# Side-chain replacements in a minibinder against a PTS IIA protein

The target is the galactose-inducible IIA component of a PTS system: MMEHIYMNLHETASSQAGVFAAIADIAYKAGICTSPEDVKKGLAEREALSTTGFQDGFAIPHTQTDAITKPALVIVRTETGIEWDAFDEKPCFFFLSLLIPKNEAGTTHLKALSALSRGLMDEAKRQKLLETRTNEDMLTVLETDILTREDV

The starting design is a 77-residue minibinder: LSQREIDAMRRRETLRLLREIDAEADPEIRDDLELQQFMRELAESPSPNDGLFVAMVFKADMRQVQAEQRRRLGRPQ

Predicted starting complex, target first:
Amino acid sequence: MMEHIYMNLHETASSQAGVFAAIADIAYKAGICTSPEDVKKGLAEREALSTTGFQDGFAIPHTQTDAITKPALVIVRTETGIEWDAFDEKPCFFFLSLLIPKNEAGTTHLKALSALSRGLMDEAKRQKLLETRTNEDMLTVLETDILTREDV
Amino acid sequence: LSQREIDAMRRRETLRLLREIDAEADPEIRDDLELQQFMRELAESPSPNDGLFVAMVFKADMRQVQAEQRRRLGRPQ
Repeated sequence: MMEHIYMNLHETASSQAGVFAAIADIAYKAGICTSPEDVKKGLAEREALSTTGFQDGFAIPHTQTDAITKPALVIVRTETGIEWDAFDEKPCFFFLSLLIPKNEAGTTHLKALSALSRGLMDEAKRQKLLETRTNEDMLTVLETDILTREDV
Repeated sequence: LSQREIDAMRRRETLRLLREIDAEADPEIRDDLELQQFMRELAESPSPNDGLFVAMVFKADMRQVQAEQRRRLGRPQ
């Protein structure tokens, strides 16, 4: 489903703007971003509509922007908790960021968002993500437990 | 302000948002079987806080997606 998954599990950023910058930098270095500044702007603009901070330290900052050339999921785990106006009022430290080219926004974007959201509603899946320590294991958990839709 | 009262209020708000989503959705979203199942899961969520959060996020994103589609087709507001 998602072909471009990138990670930084040891991010040292200590602010929301720092996390947006880290996400944009990952996308730029991966070759799927034409403007890190526009990605940061898109993330901030989407966040201002309604918080993407969920619960137990998880957040799903995301954006649809012309500066992204391929759909991607960027995982950032910070060493410190970051103020995110989360729904449970706790700091966030685990970020699953969906980046979508604006010309590809549509049901595919909404389905990817739905899969992330459904996965994060499941406490056992949240715990699995928290216990994961390597990029390889994180990719496996994401592909098997989070991005995979349960069949109807 | 008991937890029971807060939960009931949040479930009512979730259901209201889901009705708004259904009313505002373009056919390609409204008629998508996977998204229909997802909406039912939110309506029936055992965690009122989780359902409300996810409904709020989805509605905001759906509006952005549809506004961009209208912009490309040259349609006003």

The site includes a helical stretch carrying target L110, L113 and M121, bordered by positive target K111, R118 and R149, and a loop patch around target F54 and F87. The binder meets it mainly through helices 3 and 4. Every structure and outcome here comes from computation, with nothing measured in the laboratory.

Each variant is built on the incumbent, the best design so far. Residues belong to the binder unless marked as the target's.

## F38K and V54F

Problem: F38 in helix 3 lies against target S114 and R118, while V54 in helix 4 touches target S117 and M121. What do F38K and V54F do together?

Solution: The variant ranks better and becomes the incumbent. K38 hydrogen-bonds to target S117, and binder F54 keeps valine's partners while reaching target F54. The ring may fill hydrophobic space, though this pair alone cannot assign credit.

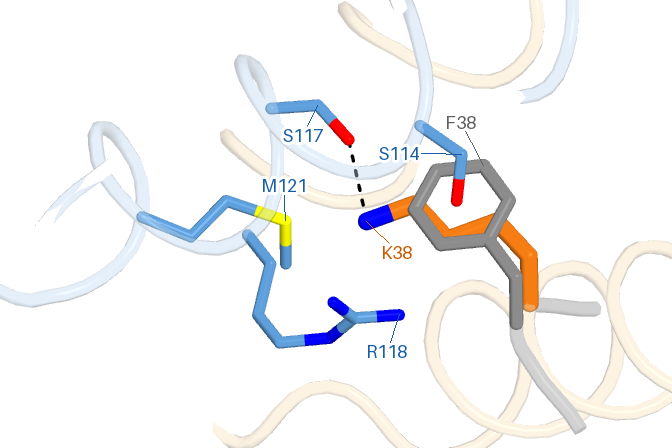
F38K beside target S114, S117, R118 and M121, with the old side chain gray, the new one orange and target residues blue. Only one of the repeated predictions is pictured each time, with dashes for its possible hydrogen bonds; a bond that most other predictions lack is treated as absent in the text.

## K38F

Problem: K38 touches target S114 and hydrogen-bonds to target S117. How does the reversal K38F fare?

Solution: It ranks higher and is carried forward. F38 rests on both serines, suggesting that a ring suits this surface better than a charged chain. V54F is now the only difference from the start, so it is predicted to be beneficial by itself.

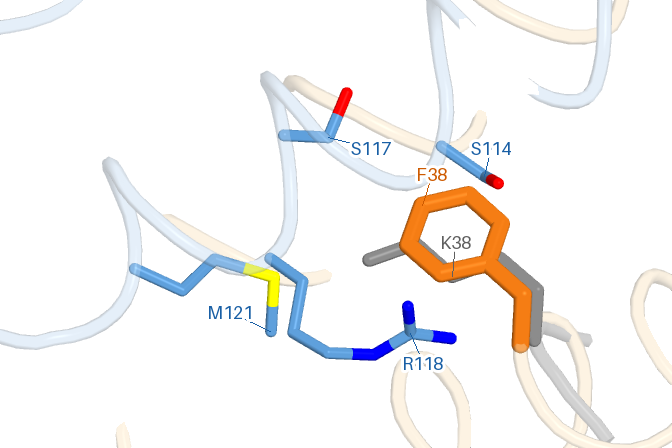
K38F near target S114, S117, R118 and M121.

## N49Y

Problem: N49 in helix 4 contacts target F87. What does the aromatic replacement N49Y do?

Solution: It is predicted to be neutral, and the incumbent stays. Tyrosine spreads over target F54, Q55, F87 and D88 and hydrogen-bonds to the target backbone. Those bonds may only repay the cost of taking its hydroxyl out of water.

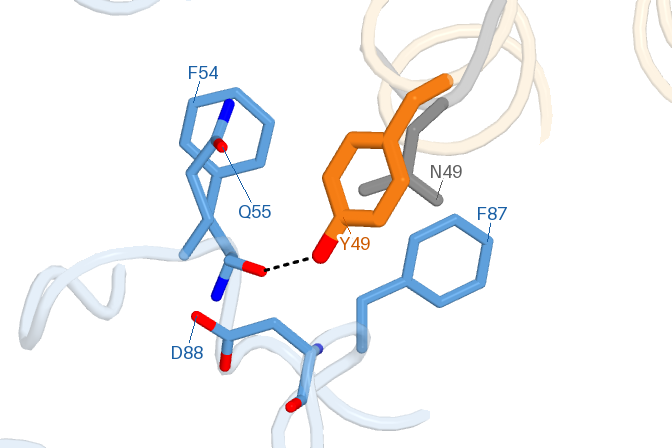
N49Y with target F54, Q55, F87 and D88.

## A60L

Problem: A60 in helix 4 only grazes target R46 and S50. Does the bulk of A60L matter?

Solution: The ranking hardly moves, so alanine remains. Leucine reaches target R46, L49 and S50, but binder Q64 loses target L49, perhaps making this an even trade.

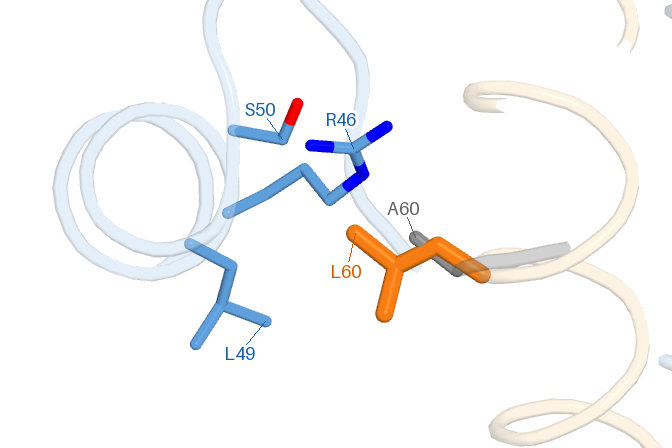
A60L beside target R46, L49 and S50.

## I29M and R72E

Problem: I29 in helix 2 touches target L110, and R72 in helix 4 touches target N103. What follows from I29M with R72E?

Solution: The modelled interaction gets weaker, and both are dropped. Methionine only brushes target L110, and E72 has no lasting partner. Either the more flexible chain or the charge reversal could be responsible; the contacts do not settle it.

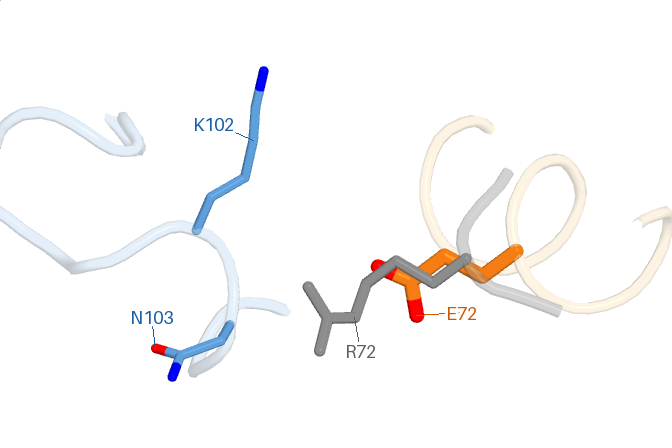
R72E near target K102 and N103.

## I29L

Problem: I29 leans on target L110. What happens when I29L moves the side chain's branch point?

Solution: The variant ranks about level, leaving I29 in place. Leucine skims target T107 and L110, while L35 and V65 pick up contacts there that may compensate.

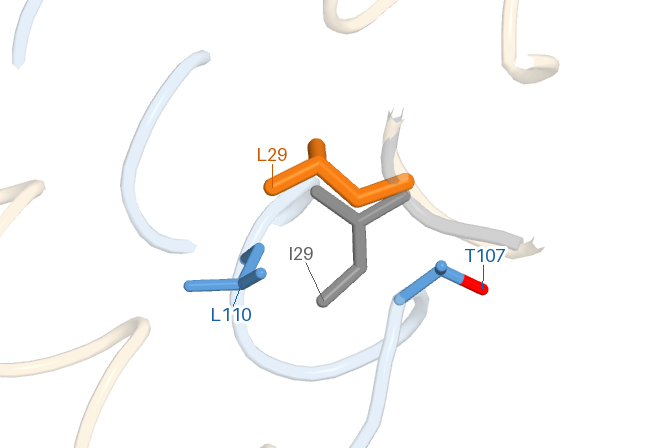
I29L with target T107 and L110.

## E41D and F53S

Problem: E41 in helix 3 forms a salt bridge with target R118. F53 in helix 4 sits among target T52, G53, F54, I60 and F87. How does E41D with F53S compare?

Solution: This variant is expected to be a weaker binder and is set aside. D41 keeps the bridge, but S53 retains only target F54 and F87. Lost ring packing is the likelier cause, although neither replacement is isolated.

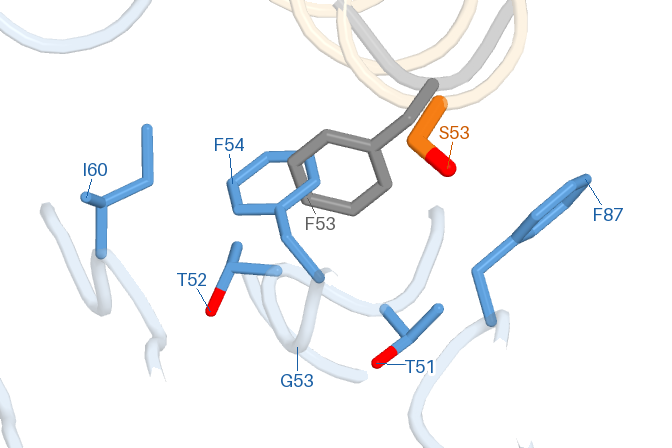
F53S among target T52, G53, F54, I60 and F87.

## D50A

Problem: D50 in helix 4 touches target F54 and hydrogen-bonds to target Q55. What is the effect of D50A?

Solution: Predicted binding is essentially unchanged, and D50 stays. Alanine gives up the hydrogen bond but meets target F54 and M121, so the carboxylate appears dispensable.

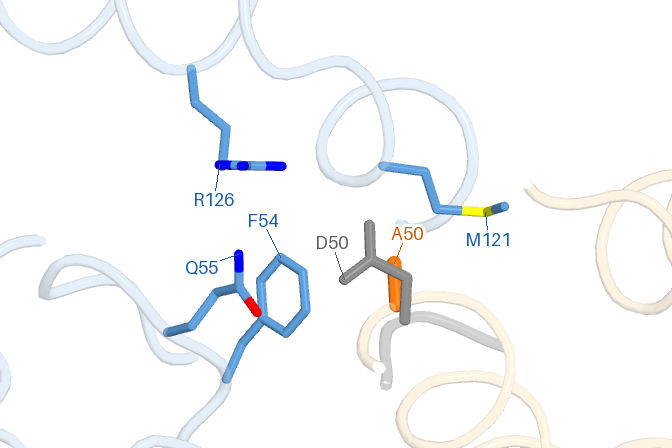
D50A near target F54, Q55, M121 and R126.

## E68R

Problem: E68 in helix 4 lies alongside target K102. How does the charge reversal E68R rank?

Solution: It ranks with the incumbent and is not adopted. Arginine hydrogen-bonds to target Q64 while bringing positive charge near target K102, effects that may cancel.

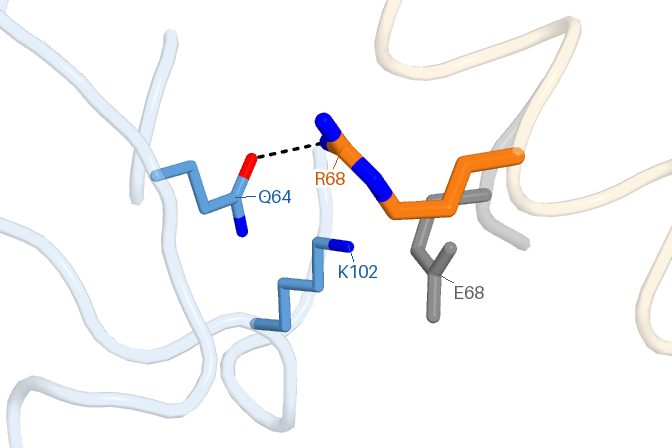
E68R with target Q64 and K102.

## E34W and N49Y

Problem: E34 in helix 3 touches target K111 and forms a salt bridge with target R149, while N49 meets target F87. What comes of E34W plus N49Y?

Solution: The pair is predicted to be neutral, so the incumbent holds. W34 loses the bridge but covers target K111, S114, A115 and R118, and Y49 repeats its earlier contacts. Broader packing may substitute for the charge pair.

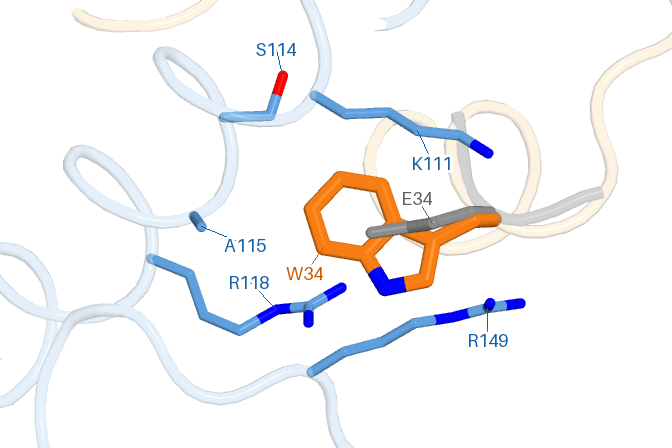
E34W among target K111, S114, A115, R118 and R149.

## F53I

Problem: F53 contacts target T52, G53, F54, I60 and F87. What does F53I, an exchange of one hydrophobic residue for another, do?

Solution: It ranks lower, and phenylalanine stays. Like serine, isoleucine reaches only target F54 and F87. Hydrophobicity alone seems insufficient, probably because a long, flat ring can lie against the loop at target T52 and G53.

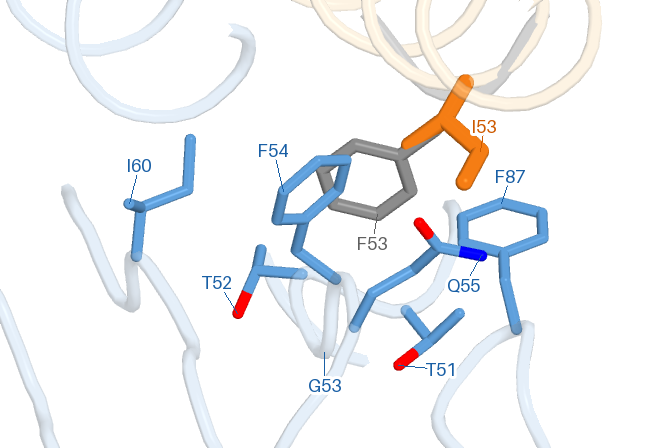
F53I beside target T52, G53, F54, I60 and F87.

## F53T and A60W

Problem: F53 occupies that same loop patch, and A60 is at the fringe of target R46 and S50. How do F53T and A60W fare together?

Solution: The combination is predicted to be deleterious and is discarded. T53 holds just target F54 and F87, while W60 meets target L49. The missing ring again offers an explanation, though tryptophan may contribute.

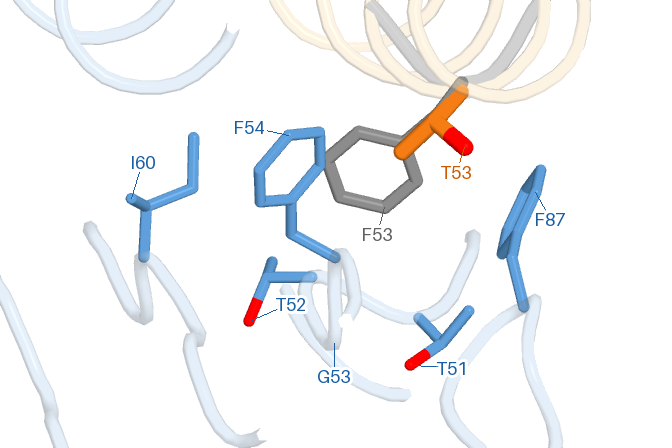
F53T with target T52, G53, F54, I60 and F87.

## I29R and Q64D

Problem: I29 touches target L110, and binder Q64 in helix 4 touches target L49. What happens when I29R and Q64D introduce charges?

Solution: The variant ranks far worse and is not kept. R29 finds no stable contact, D64 scarcely reaches the target, and the salt bridges from D32 and E34 disappear. Charge beside either target leucine may unsettle the interface, but the two effects cannot be separated.

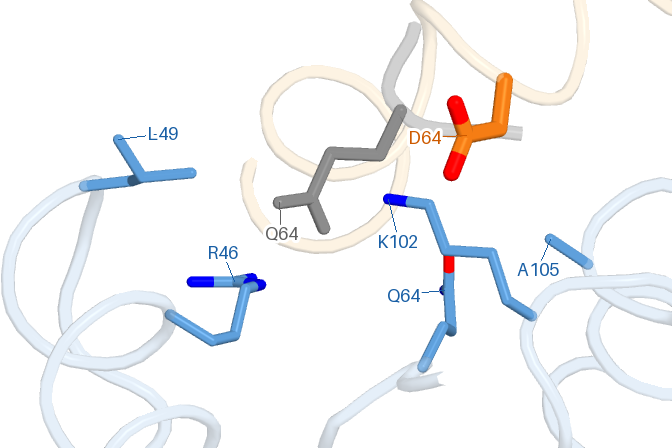
Binder Q64D near target R46, L49, Q64 and K102.

## E68D

Problem: E68 rests against target K102. Does shortening it with E68D make a difference?

Solution: The modelled interaction is about as strong as before, and E68 remains. Aspartate keeps only a glancing contact with target K102. Together with E68R, this suggests that the position contributes little.

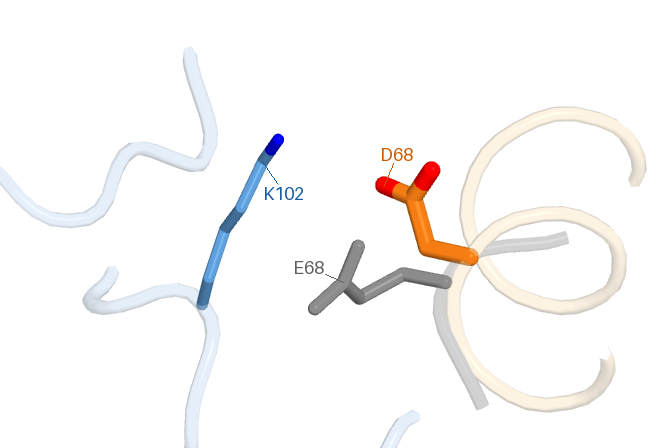
E68D beside target K102.

## N49F and A60V

Problem: N49 meets target F87, while A60 lightly brushes target R46 and S50. Where does N49F with A60V rank?

Solution: It ranks higher and becomes the incumbent. F49 covers target F54, Q55, F87 and D88, and V60 fits against target R46 and L49. Phenylalanine may offer tyrosine's packing without a hydroxyl to bury, and valine adds compact nonpolar surface. Neither is tested alone, so the credit belongs to the pair.

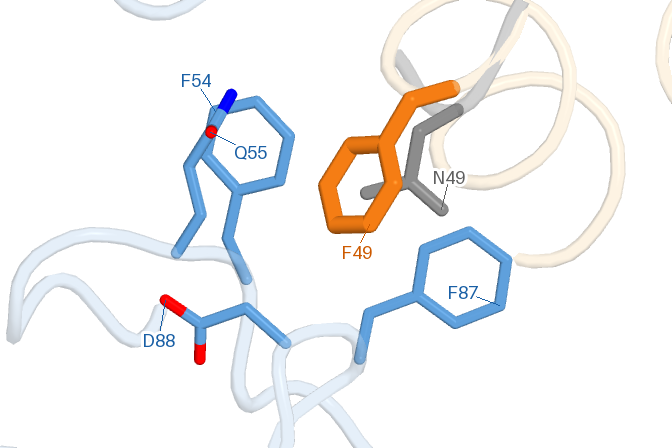
N49F among target F54, Q55, F87 and D88.

## V60L and Q64R

Problem: V60 touches target R46 and L49, and binder Q64 shares that leucine. What do V60L and Q64R change?

Solution: The rank is much the same, so neither is retained. Both keep their partners, and R64 places like charge near target R46. The larger side chains apparently find little extra to grip.

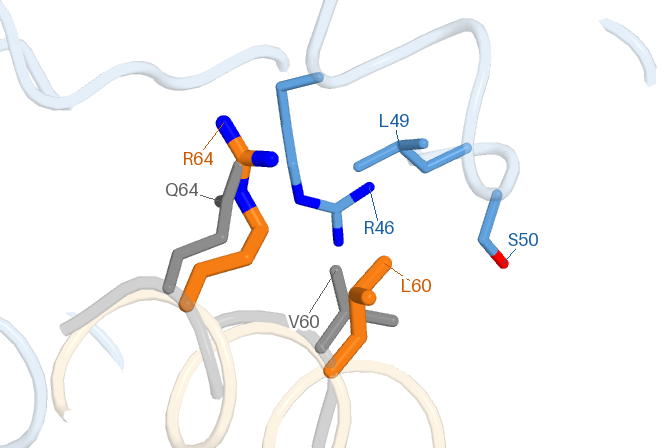
V60L and Q64R with target R46, L49 and S50.

## E34R

Problem: E34 lies against target K111 and pairs with target R149. How does E34R fare?

Solution: It ranks far lower, and E34 stays. The variant cannot be placed reliably on the target, so its contacts are unknown. Since the tryptophan variant tolerates losing the salt bridge, repulsion from the positive patch is the more plausible cause.

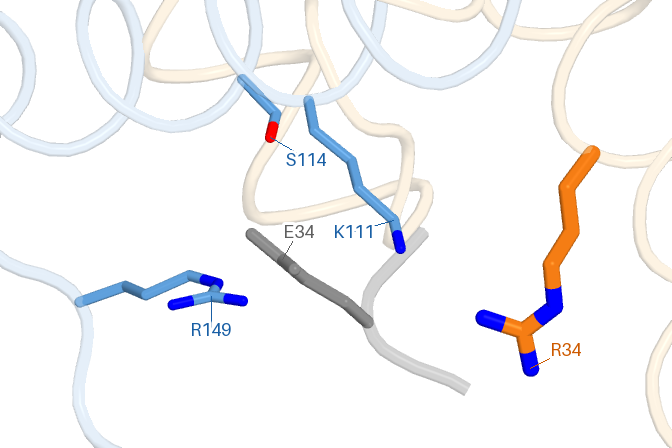
E34R laid onto the incumbent's pose, near target K111, S114 and R149.

## D32L and F38R

Problem: D32, in a loop, forms a salt bridge with target K111, and F38 covers target S114 and S117. What results from D32L with F38R?

Solution: A much weaker binder is expected, and the incumbent stands. L32 trades its bridge for contact with target L110, R38 has no persistent partner, and E34 loses target R149. Removing an acid and adding a base probably both disfavor this positive surface, though their shares are unknown.

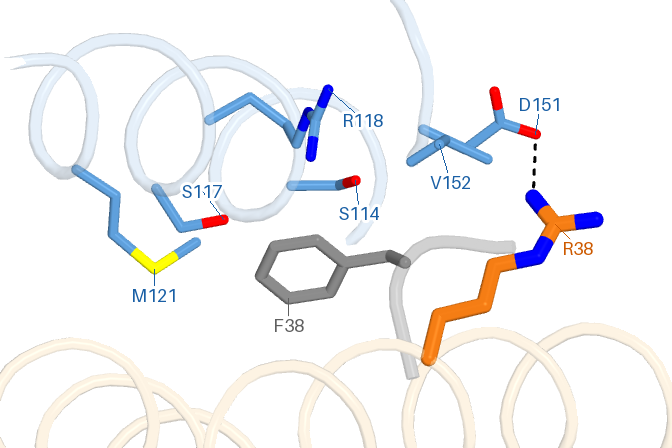
F38R near target S114, S117, R118 and M121.

## F38W and V65F

Problem: F38 sits on target S114 and S117, and V65 in helix 4 on target G106 and H109. What do the enlargements F38W and V65F bring?

Solution: Together they are predicted to be neutral and are not carried forward. W38 adds target R118 and M121, and F65 adds target T107 and L110. However, V57 and F58 lose their packing and D61 loses a hydrogen bond, so the bulk may simply displace its neighbors.

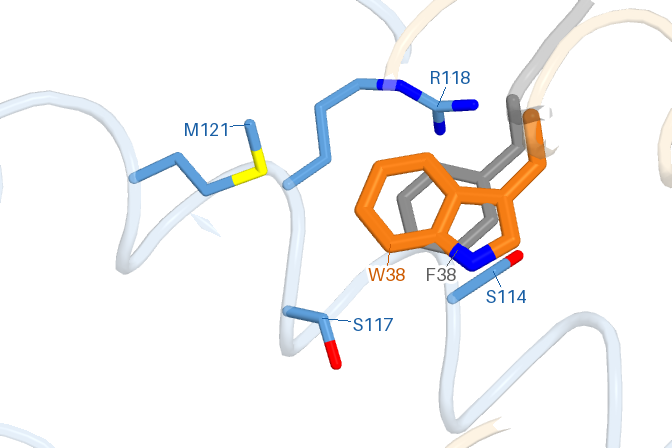
F38W beside target S114, S117, R118 and M121.

## The final design and what the target favors

The best design carries V54F, N49F and A60V and ranks far better than the start: LSQREIDAMRRRETLRLLREIDAEADPEIRDDLELQQFMRELAESPSPFDGLFFAMVFKVDMRQVQAEQRRRLGRPQ

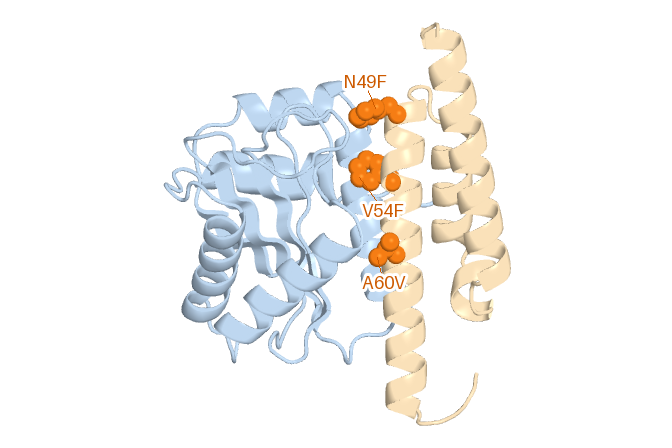
The final complex, with the target pale blue, the binder pale orange and the side chains from N49F, V54F and A60V as orange spheres.

In this confidently modelled interface, the predictions favor aromatic rings on helix 4, facing the patch around target F54 and F87. The evidence is clearest for binder F54, which outranks valine, and F53, where every variant with a smaller residue ranks lower. F49 and compact V60 are favored as a pair. V57, F58 and M62 cover target L113 and L110, and D61 engages target R46, H62 and H109, although these four positions are untested.

Along target K111, R118 and R149, the predictions favor keeping the acids D32, E34 and E41, with an aromatic residue at 38 and a branched hydrophobic one at 29. Positive charge is best avoided here, most clearly at 34 and 38. Positions 50 and 68 tolerate the replacements tried, and further bulk at 38, 60 or 65 brings no predicted gain in these variants, even where it adds contacts.